# Editing an antibody against the chaperone NapD

The target is the chaperone NapD from Burkholderiales: MSEELHITSLVVHAVTSSVADVIETIAALPDAQVHGVDAARGKLVVTLEAATSGAILDQIELIRQARGVLTVAMVYQHTESLETLSTEINHVD

The starting antibody Fv, with each chain numbered sequentially: VH: QVQLVQSGAEVKKPGASVKVSCKASGYTLTHSIIHWVRQAPGQGLEWMGRIVFDFGSTKYAPRLQDRVTMTRDTSTSTVYMELSSLRSEDTAVYYCARENIYELSLDYWGQGTTVTVSS VL: DVVMTQSPLSLPVTLGQPASISCKSSQSLVGLLGFGYLNWFQQRPGQSPRRLIYEVSKRASGVPDRFSGSGSGTDFTLKISRVEAEDVGVYYCMQRVQFPLTFGQGTRLEIK

The predicted pose of the binder on its target:
């Protein structure tokens, strides 16, 4: 079992008339969070968290397939061990 | 005009469960995300979780995820929050609130439901 | 979790005078699109919370213009230009940047 957390930020561009439906579809995904909305430009920021990069890629494909989604661009990717996350809570340095 | 109407006050014993309802009045809950927030007497606000109404998908606060369940009934435009294995520290007012999906903010709040847990 | 810290926790104010409430977050609330997802709520005695401000500085419908929000990054402020009797209550900031959603401890505004 991986002891890692994969964190990915996406910019999703959707047809403006579909933004509400796309937001709800993404919000319904267990590992996704809508993190920002520019409804007028049809742009969404989405964060994904999963144990593996394969799970991240699966979620990206689900989002890409959603009706009204034009593009999905990965703009940030980070992998962090679960041990490191625990120590960061307790230390500033 | 737009209202979220919650079920009435509950008195429970430790170890029991409580189920609070929240129903929209004046509009449907389609395209809505409903959050639950509680407030212990004299305390601040604590987020419990939320449900995406159209899909039934939930996310819960980690502190409560083993004890909280949120469900919805699309035919009545109603959401439910159930908290099990009640303790005295669960005594609180429980609020439902609608998320405006464009503003990422809680724009309408229910009137609150007082749940008292006492031996 | 994002920690939200309010000050002061108690704010006695004379009617007609300004009030200012600080909220600080443990991490930046500005998203990739340049929007900040910091909210302010008012809870009058015996009532449910009511939204005042969203997106740092945007007033909700029906909120008087004596309420204003400002700030950037991790430091945010709610101002009331002239306090009225109906403004008595507790004010909370909240972040909607990541789950779990988190609130400040609350600032109790009272009339001297």
């Amino acid at each position: 079992m991986s002891e890692e957390l994969h964190i990915t930020s996406l910019v999703v561009h959707a047809v403006t008339s579909s933004v509400a439906d796309v937001i709800e579809t993404i919000a319904a995904l267990p590992d996704a969070q809508v993190h920002g909305v520019d409804a007028a430009r049809g742009k969404l920021v989405v964060t994904l968290e999963a144990a593996t990069s394969g799970a991240i890629l699966d979620q990206i494909e689900l989002i890409r397939q959603a009706r009204g989604v034009l593009t999905v661009a990965m703009v940030y990717q980070h992998t962090e061990s679960l041990e490191t996350l625990s120590t960061e809570i307790n230390h500033v340095d | 005009q737009v209202q979220l109407v919650q079920s009435g006050a509950e008195v429970k014993k430790p170890g029991a469960s409580v189920k609070v309802s929240c129903k929209a009045s004046g509009y449907t809950l389609t395209h809505s995300i409903i959050h639950w927030v509680r407030q212990a007497p004299g305390q601040g606000l604590e987020w419990m979780g939320r449900i995406v109404f159209d899909f039934g998908s939930t996310k819960y606060a980690p502190r409560l995820q083993d004890r909280v369940t949120m469900t919805r009934d699309t035919s009545t435009s109603t959401v439910y929050m159930e908290l099990s294995s009640l303790r005295s520290e669960d005594t609180a007012v429980y609020y439902c609130a609608r998320e405006n999906i464009y503003e990422l903010s809680l724009d309408y709040w229910g009137q609150g439901t007082t749940v008292t847990v006492s031996s | 979790d994002v920690v939200m810290t309010q000050s002061p926790l108690s704010l006695p104010v004379t009617l007609g005078q300004p009030a200012s409430i600080s909220c600080k977050s443990s991490q930046s609330l500005v998203g990739l699109l340049g929007f900040g997802y910091l909210n302010w709520f008012q809870q009058r005695p015996g009532q449910s919370p009511r939204r005042l401000i969203y997106e740092v500085s945007k007033r909700a419908s029906g909120v008087p213009d004596r309420f204003s929000g400002s700030g950037s990054g991790t430091d945010f402020t709610l101002k009331i230009s002239r306090v009225e009797a109906e403004d008595v209550g507790v004010y909370y900031c909240m972040q909607r940047v990541q789950f779990p959603l988190t609130f400040g401890q609350g600032t109790r505004l009272e009339i001297k």

All structures and binding outcomes here come from computation, and none has been measured.

## Mutant 1

Problem: Tell me if heavy His31Tyr + Ser32Asp + Tyr102Phe compromises binding.

Solution: Yes, predicted binding is severely compromised, so the starting design remains the baseline. There, heavy His31 hydrogen-bonds to target Glu24, heavy Ser32 grazes the same glutamate, and heavy Tyr102 rests against target Ile23 and Ala39. The mutant has no reliable pose. An aspartate near Glu24 may be repelled, but the edits' effects cannot be separated here.

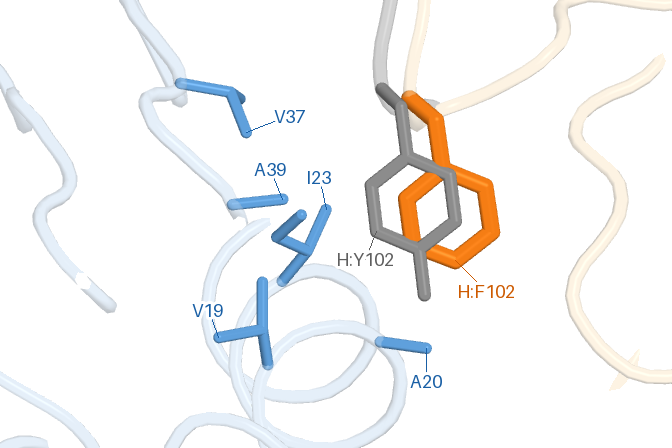
Heavy Tyr102Phe laid onto the baseline pose near target Ile23 and Ala39, with the old side chain gray, the new one orange and target residues blue. The close-ups each come from a single predicted structure, whose polar contacts are dashed; the description keeps to bonds found in a majority of the models.

## Mutant 2

Problem: Before I order heavy Lys59Tyr + light Val97Leu, does it hurt binding?

Solution: Yes, modelled binding suffers badly. In the baseline, heavy Lys59 only brushes target Pro30, while light Val97 lies against target His35 and hydrogen-bonds through its backbone to Gln33 and His35. Either bulkier replacement could crowd the interface, though there is no dependable pose to confirm it.

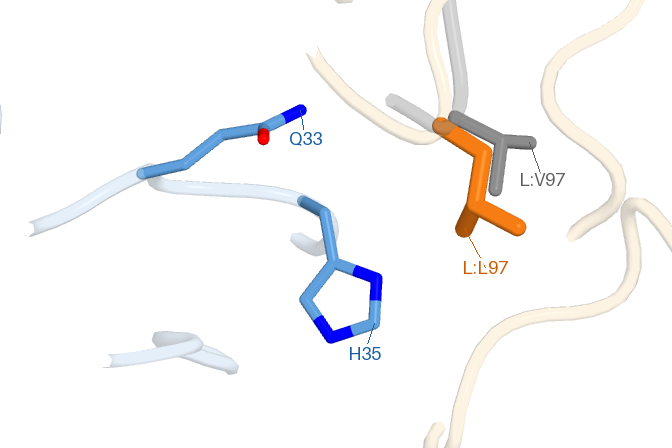
Light Val97Leu beside target Gln33 and His35.

## Mutant 3

Problem: Could you let me know whether light Leu32Val is likely to hurt the interaction?

Solution: Yes, it is predicted to hurt a great deal. Light Leu32, in CDR-L1, makes a hydrophobic contact with Val45 on a target strand. With valine, the antibody cannot be placed with confidence. Valine is also nonpolar but a carbon shorter, so reach may be what matters.

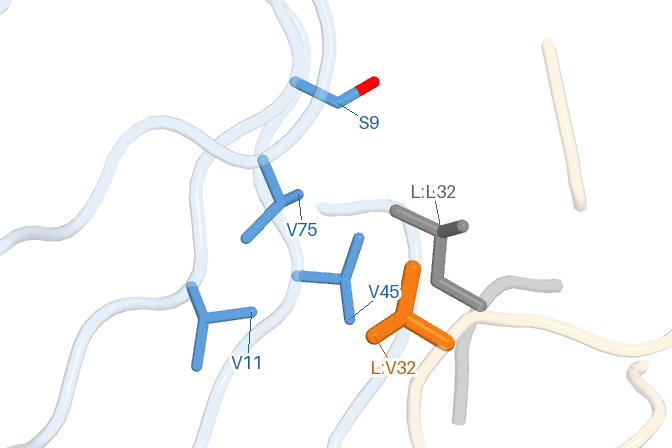
Light Leu32Val with target Val11, Val45 and Val75.

## Mutant 4

Problem: Does heavy Ser57Tyr + Ile101Trp make the antibody less effective at binding?

Solution: Yes, far less effective in the prediction. Both original residues meet a target helix: heavy Ser57 hydrogen-bonds to the backbone of Ala28, and heavy Ile101 nestles against Ala20 and Ile23. No convincing complex emerges for the mutant, perhaps because one or both rings are too large for these spaces.

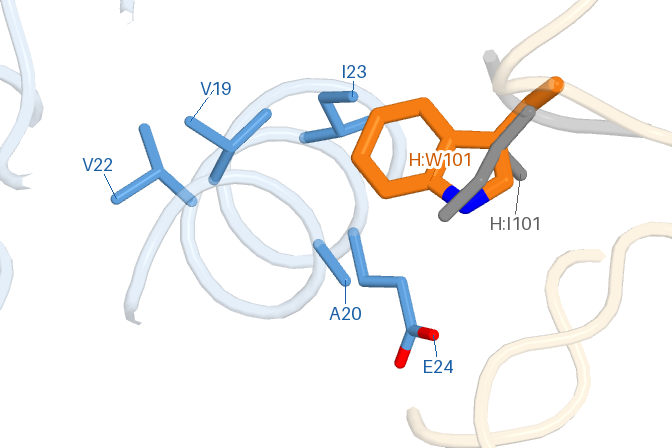
Heavy Ile101Trp overlaid on the baseline pose near target Ala20 and Ile23.

## Mutant 5

Problem: Would light Phe99Gly hurt how this antibody sticks to NapD?

Solution: Yes, it is predicted to hurt severely. The ring of light Phe99, in CDR-L3, lies against target Gln33. Glycine removes that surface and makes the backbone more flexible. Either effect could explain why the model no longer settles on a pose.

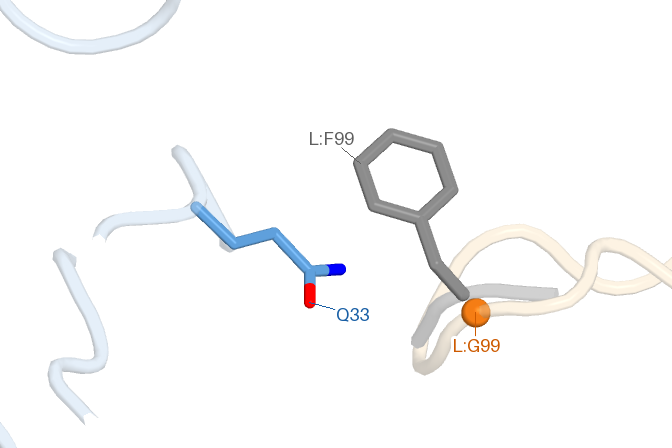
Light Phe99Gly overlaid on the baseline pose beside target Gln33.

## Mutant 6

Problem: Tell me if heavy Tyr102Phe + light Tyr37Thr compromises binding.

Solution: Yes, computed binding falls sharply. In the baseline, light Tyr37 covers target Gly36 and hydrogen-bonds to the backbone of Val37, a distance threonine is unlikely to span. Heavy Tyr102, beside target Ile23 and Ala39, loses its hydroxyl. The resulting pose is too uncertain to show which edit matters more.

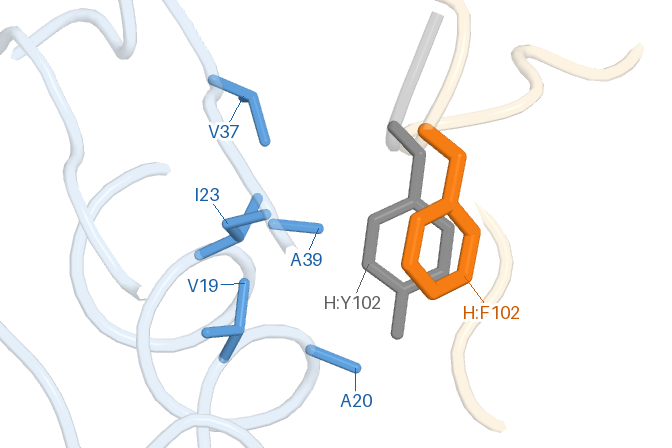
Heavy Tyr102Phe placed on the baseline pose near target Ile23, Val37 and Ala39.

## Mutant 7

Problem: Before heavy Tyr102Phe goes on the order sheet by itself, does it hurt binding?

Solution: Yes, predicted binding suffers greatly, and no trustworthy pose remains. Phenylalanine keeps the ring of the residue that meets target Ile23 and Ala39, so the loss points to the hydroxyl. That group has no modelled hydrogen bond to the target, and the contacts leave its importance unexplained.

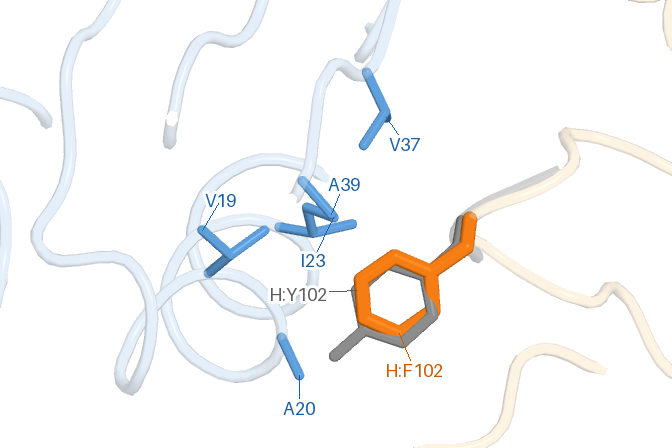
Heavy Tyr102Phe on the baseline pose, with target Val19, Ile23 and Ala39.

## Mutant 8

Problem: Is heavy Phe55Lys + Leu104Ile likely to hurt the interaction?

Solution: No, the predicted interaction stays about the same, and the baseline is unchanged. Heavy Lys55 keeps phenylalanine's contacts with target Glu24 and Ala28 but loses Thr25; its positive charge may compensate near the glutamate. Heavy Ile104 meets target Val34 and His35, where leucine met Gly36 and Val37.

Light Tyr37 likewise shifts from target Gly36 to His35 and gives up its hydrogen bond to Val37. Light Val97 loses its bond to target Gln33, while heavy His31 gains contact with target Ala20. The changes appear to balance.

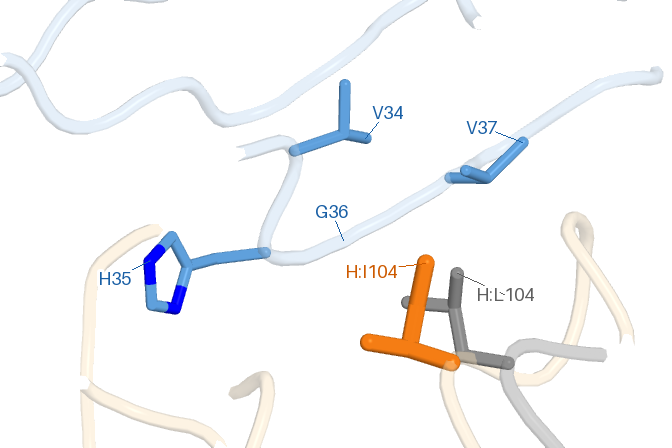
Heavy Leu104Ile along target Val34, His35, Gly36 and Val37.

## Mutant 9

Problem: Does heavy Ser57Ala + light Leu33Phe + light Arg96Asn render the antibody less effective?

Solution: Yes, it is expected to bind far less effectively. In the baseline, heavy Ser57 and light Arg96 hydrogen-bond to the target backbone at Ala28 and Val34 respectively. Light Leu33 sits among target Val37, Asp38, Lys43 and Val45. With all these sites altered and no credible pose, no single edit can take the blame.

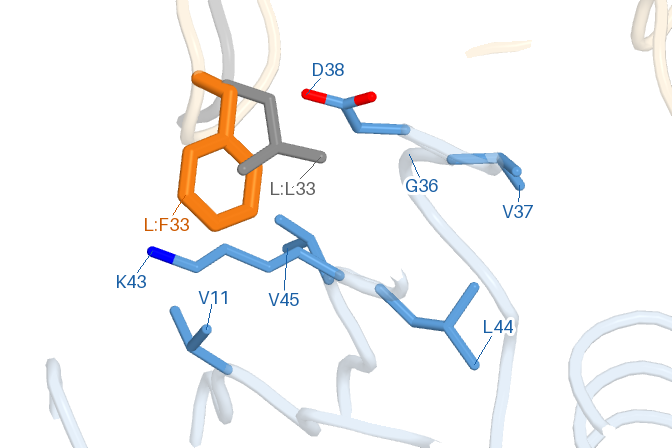
Light Leu33Phe overlaid on the baseline pose among target Val37, Asp38, Lys43 and Val45.

## Mutant 10

Problem: Would heavy Ser57Ala + light Leu32Ile hurt how the antibody sticks?

Solution: No, the model predicts no real effect, and the baseline stays. Heavy Ala57 still touches target Ala28 without serine's hydrogen bond, suggesting that bond is dispensable. Light Ile32 preserves the contact with target Val45, consistent with this position needing more bulk than valine offers. Heavy Tyr102 also picks up target Val19.

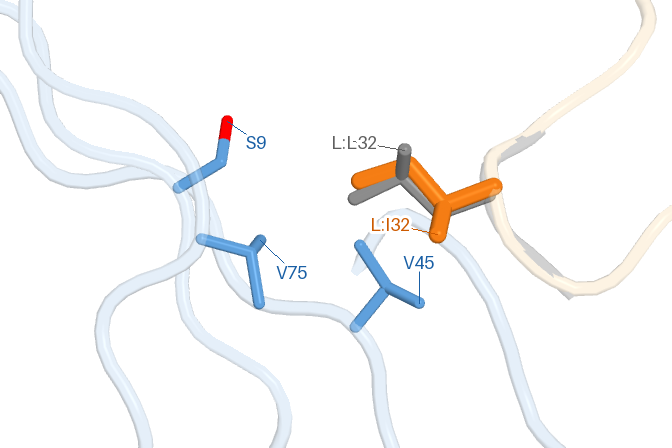
Light Leu32Ile with target Ser9, Val45 and Val75.

## Mutant 11

Problem: Tell me if heavy Ser57Ile compromises binding.

Solution: Yes, predicted binding is badly compromised, with no well-defined pose. Serine and alanine both fit against target Ala28, whereas isoleucine is larger and branches close to the backbone. Tight space is the likely reason, which also fits the tyrosine in mutant 4.

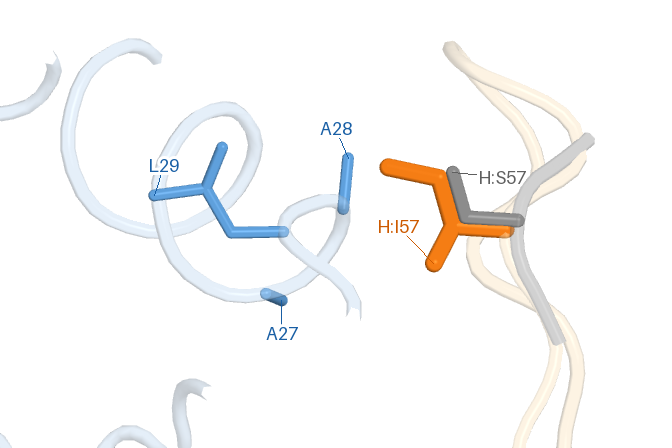
Heavy Ser57Ile placed on the baseline pose beside target Ala27, Ala28 and Leu29.

## Mutant 12

Problem: Before I order heavy Leu104Tyr, tell me: does it hurt binding?

Solution: Yes, computed binding suffers heavily. Heavy Leu104, in CDR-H3, lies on the target strand at Gly36 and Val37, and isoleucine is tolerated here in mutant 8. Tyrosine leaves the pose unresolved, possibly because its long, rigid, polar-tipped side chain cannot fit so close to the strand.

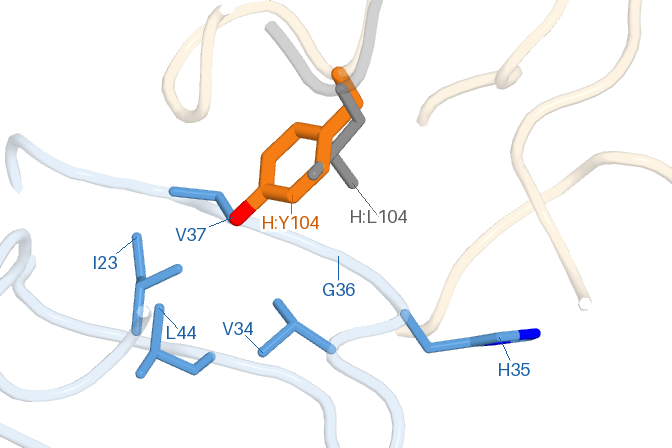
Heavy Leu104Tyr overlaid on the baseline pose near target Val34, Gly36 and Val37.

## Mutant 13

Problem: Could you tell me whether heavy Phe55Tyr + heavy Ser57Ala + light Leu33Phe is likely to hurt the interaction?

Solution: No, it is predicted to help, and this mutant becomes the baseline. Heavy Tyr55 retains the packing against target Glu24, Thr25 and Ala28 and adds a hydrogen bond to Thr25. Heavy Ala57 stays against target Ala28 without serine's bond. Light Phe33 keeps target Val45 and exchanges Val37, Asp38 and Lys43 for Val11, a more uniformly nonpolar setting for a ring.

Nearby, heavy Leu104 gains target Val34, light Tyr37 moves its hydrogen bond from the backbone of target Val37 to that of His35, and light Phe35 loses target Asp38. No edit earns sole credit. Mutant 9 shares two of them, which casts suspicion on its light Arg96Asn.

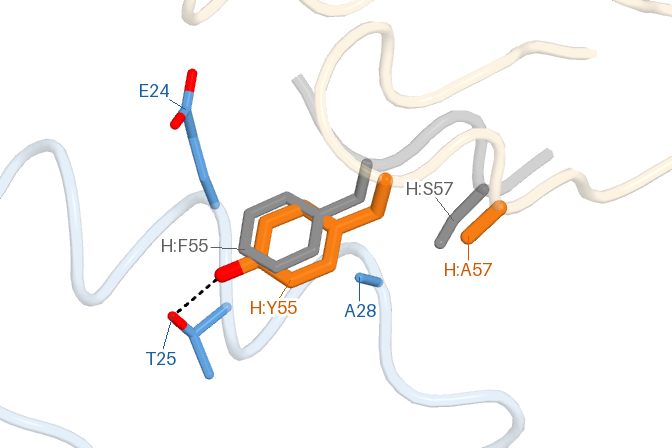
Heavy Phe55Tyr + Ser57Ala with target Glu24, Thr25 and Ala28.

## Mutant 14

Problem: Does heavy Tyr102Phe make this new baseline less effective at binding?

Solution: Yes, far less effective according to the model. Heavy Tyr102 now contacts target Val19, Ile23 and Ala39, and phenylalanine again yields no reliable complex. The hydroxyl seems to matter in both backgrounds, though the contacts still do not say why.

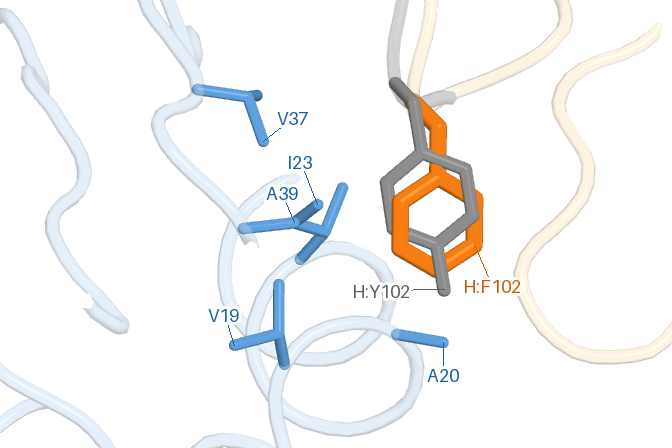
Heavy Tyr102Phe laid onto the baseline pose near target Val19, Ile23 and Ala39.

## Mutant 15

Problem: Would heavy Asp54Asn + light Gln98Asn hurt how the antibody sticks?

Solution: No, it is expected to help, and both edits join the baseline. Heavy Asp54 holds a negative charge close to target Glu24, while the similarly sized, neutral asparagine hydrogen-bonds to it. Light residue 98 stays peripheral, skimming target Gln33 and now Glu49. Heavy His31 gains target Ala20 and Asp21, and the backbone of light Arg96 loses a bond to target Gln33. Relief of repulsion is a plausible explanation, although neither edit is tested alone.

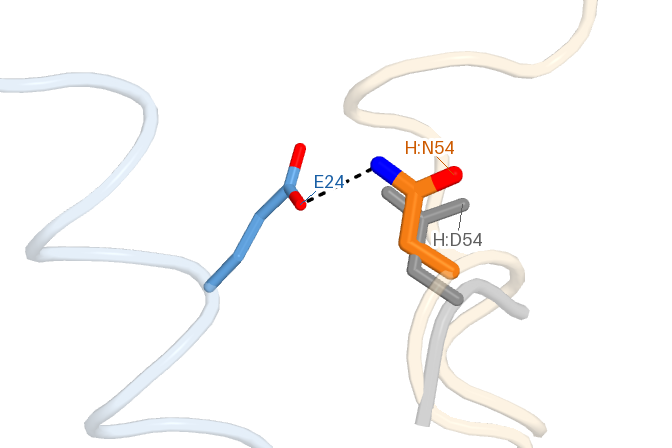
Heavy Asp54Asn beside target Glu24.

## Mutant 16

Problem: Tell me if light Tyr37Thr + Arg96Asp + Phe99Ser compromises binding.

Solution: Yes, predicted binding is weaker, and the edits are dropped. Light Tyr37 covers target His35 and Gly36, but threonine hardly reaches His35. Light Ser99 similarly keeps little of phenylalanine's contact with target Gln33. Light Asp96 loses arginine's hydrogen bond to the target Val34 backbone, and its own backbone bonds to Gln33.

Other binder residues gain contacts with target Pro30, His35 and Val75, but these apparently cannot make up for the shortened side chains.

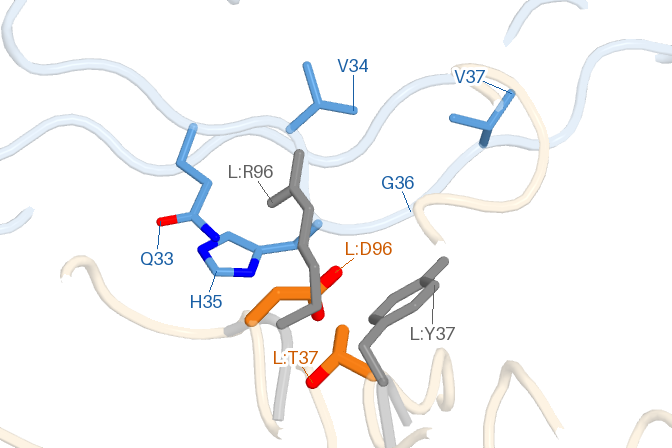
Light Arg96Asp + Tyr37Thr along target Gln33 through Val37.

## Mutant 17

Problem: Before I put heavy Ile33Thr + Asn54Asp on the order sheet, does it hurt binding?

Solution: Yes, modelled binding suffers greatly. Heavy Asp54 replaces the hydrogen bond to target Glu24 with a close encounter between negative charges. Heavy Thr33 loses isoleucine's faint contact with target Ala27, while heavy Tyr102 gains target Val19. Repulsion fits both this result and mutant 15, but the threonine may contribute too.

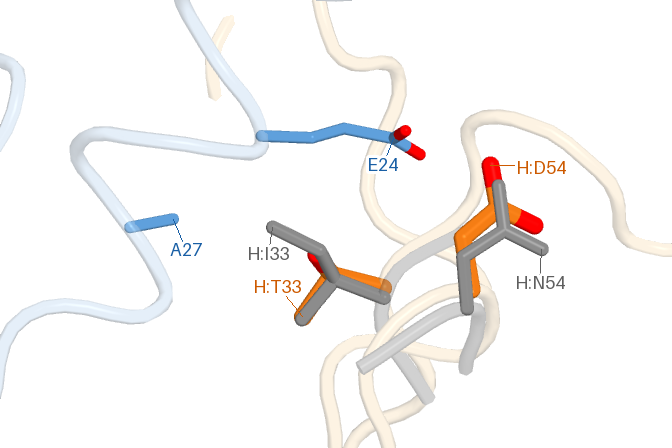
Heavy Asn54Asp + Ile33Thr with target Glu24 and Ala27.

## Mutant 18

Problem: Could you let me know whether heavy Glu99Trp is likely to hurt the interaction?

Solution: No, it is predicted to help, and it enters the baseline. Neither side chain at this CDR-H3 position keeps a stable contact with NapD, so the effect is probably indirect, perhaps through loop shape or the removal of a charge. Heavy His31 gains a hydrogen bond to target Asp21. Light Arg96 switches its bond from the backbone of target Val34 to that of His35, and its own backbone bonds to Gln33 again.

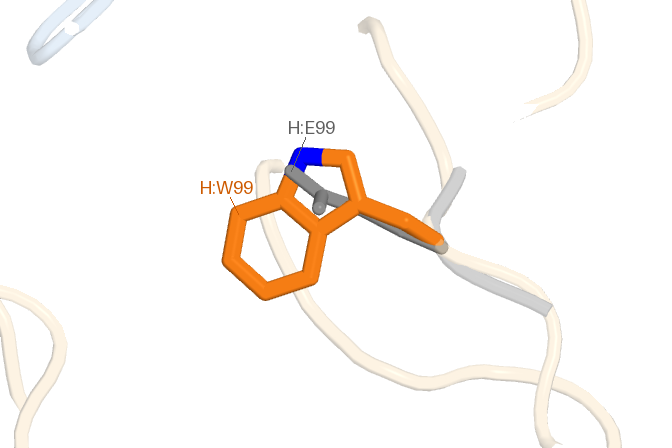
Heavy Glu99Trp, with no target residue close enough to draw.

## What NapD wants from a binder

Mutant 18 is the best design overall, with far better predicted binding than the start. It carries heavy Asp54Asn + Phe55Tyr + Ser57Ala + Glu99Trp and light Leu33Phe + Gln98Asn.

Its sequence is: VH: QVQLVQSGAEVKKPGASVKVSCKASGYTLTHSIIHWVRQAPGQGLEWMGRIVFNYGATKYAPRLQDRVTMTRDTSTSTVYMELSSLRSEDTAVYYCARWNIYELSLDYWGQGTTVTVSS VL: DVVMTQSPLSLPVTLGQPASISCKSSQSLVGLFGFGYLNWFQQRPGQSPRRLIYEVSKRASGVPDRFSGSGSGTDFTLKISRVEAEDVGVYYCMQRVNFPLTFGQGTRLEIK

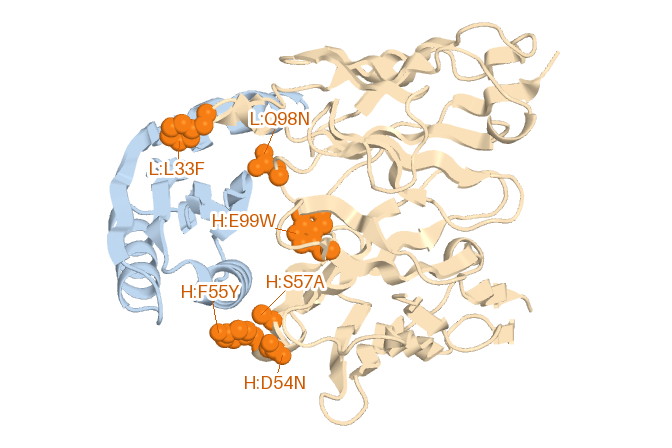
The final complex, with the target pale blue, the binder pale orange and side chains that differ from the start as orange spheres.

Along the target helix from Val19 to Ala28, the predictions favor hydrogen-bonding partners for the polar residues: heavy His31 for Asp21 and Glu24, heavy Asn54 for Glu24, and heavy Tyr55 for Thr25. Heavy Arg50 and Lys59 bond to the target backbone at Ala27 and nearby Pro30. Heavy Ile101 and Tyr102 cover the nonpolar surface around target Ile23, and heavy position 57 does best with a small residue, alanine or serine.

On the target strands, the predictions favor leucine or isoleucine at heavy 104 and light 32, although the latter is no longer a main contact in the final model. Light Phe33, Phe35, Tyr37 and Phe99 provide aromatic cover across target Val11, Val45, Gly36, His35 and Gln33, while light Arg96 and Val97 supply hydrogen bonds involving the backbone. Away from direct contact, tryptophan is preferred to glutamate at heavy 99.

The predictions argue against removing the hydroxyl of heavy Tyr102, adding bulk at heavy 57 or 104, and shrinking light 32 or 99. With less certainty, because the evidence comes from combined edits, they also disfavor shortening light Arg96 and placing a negative charge beside target Glu24.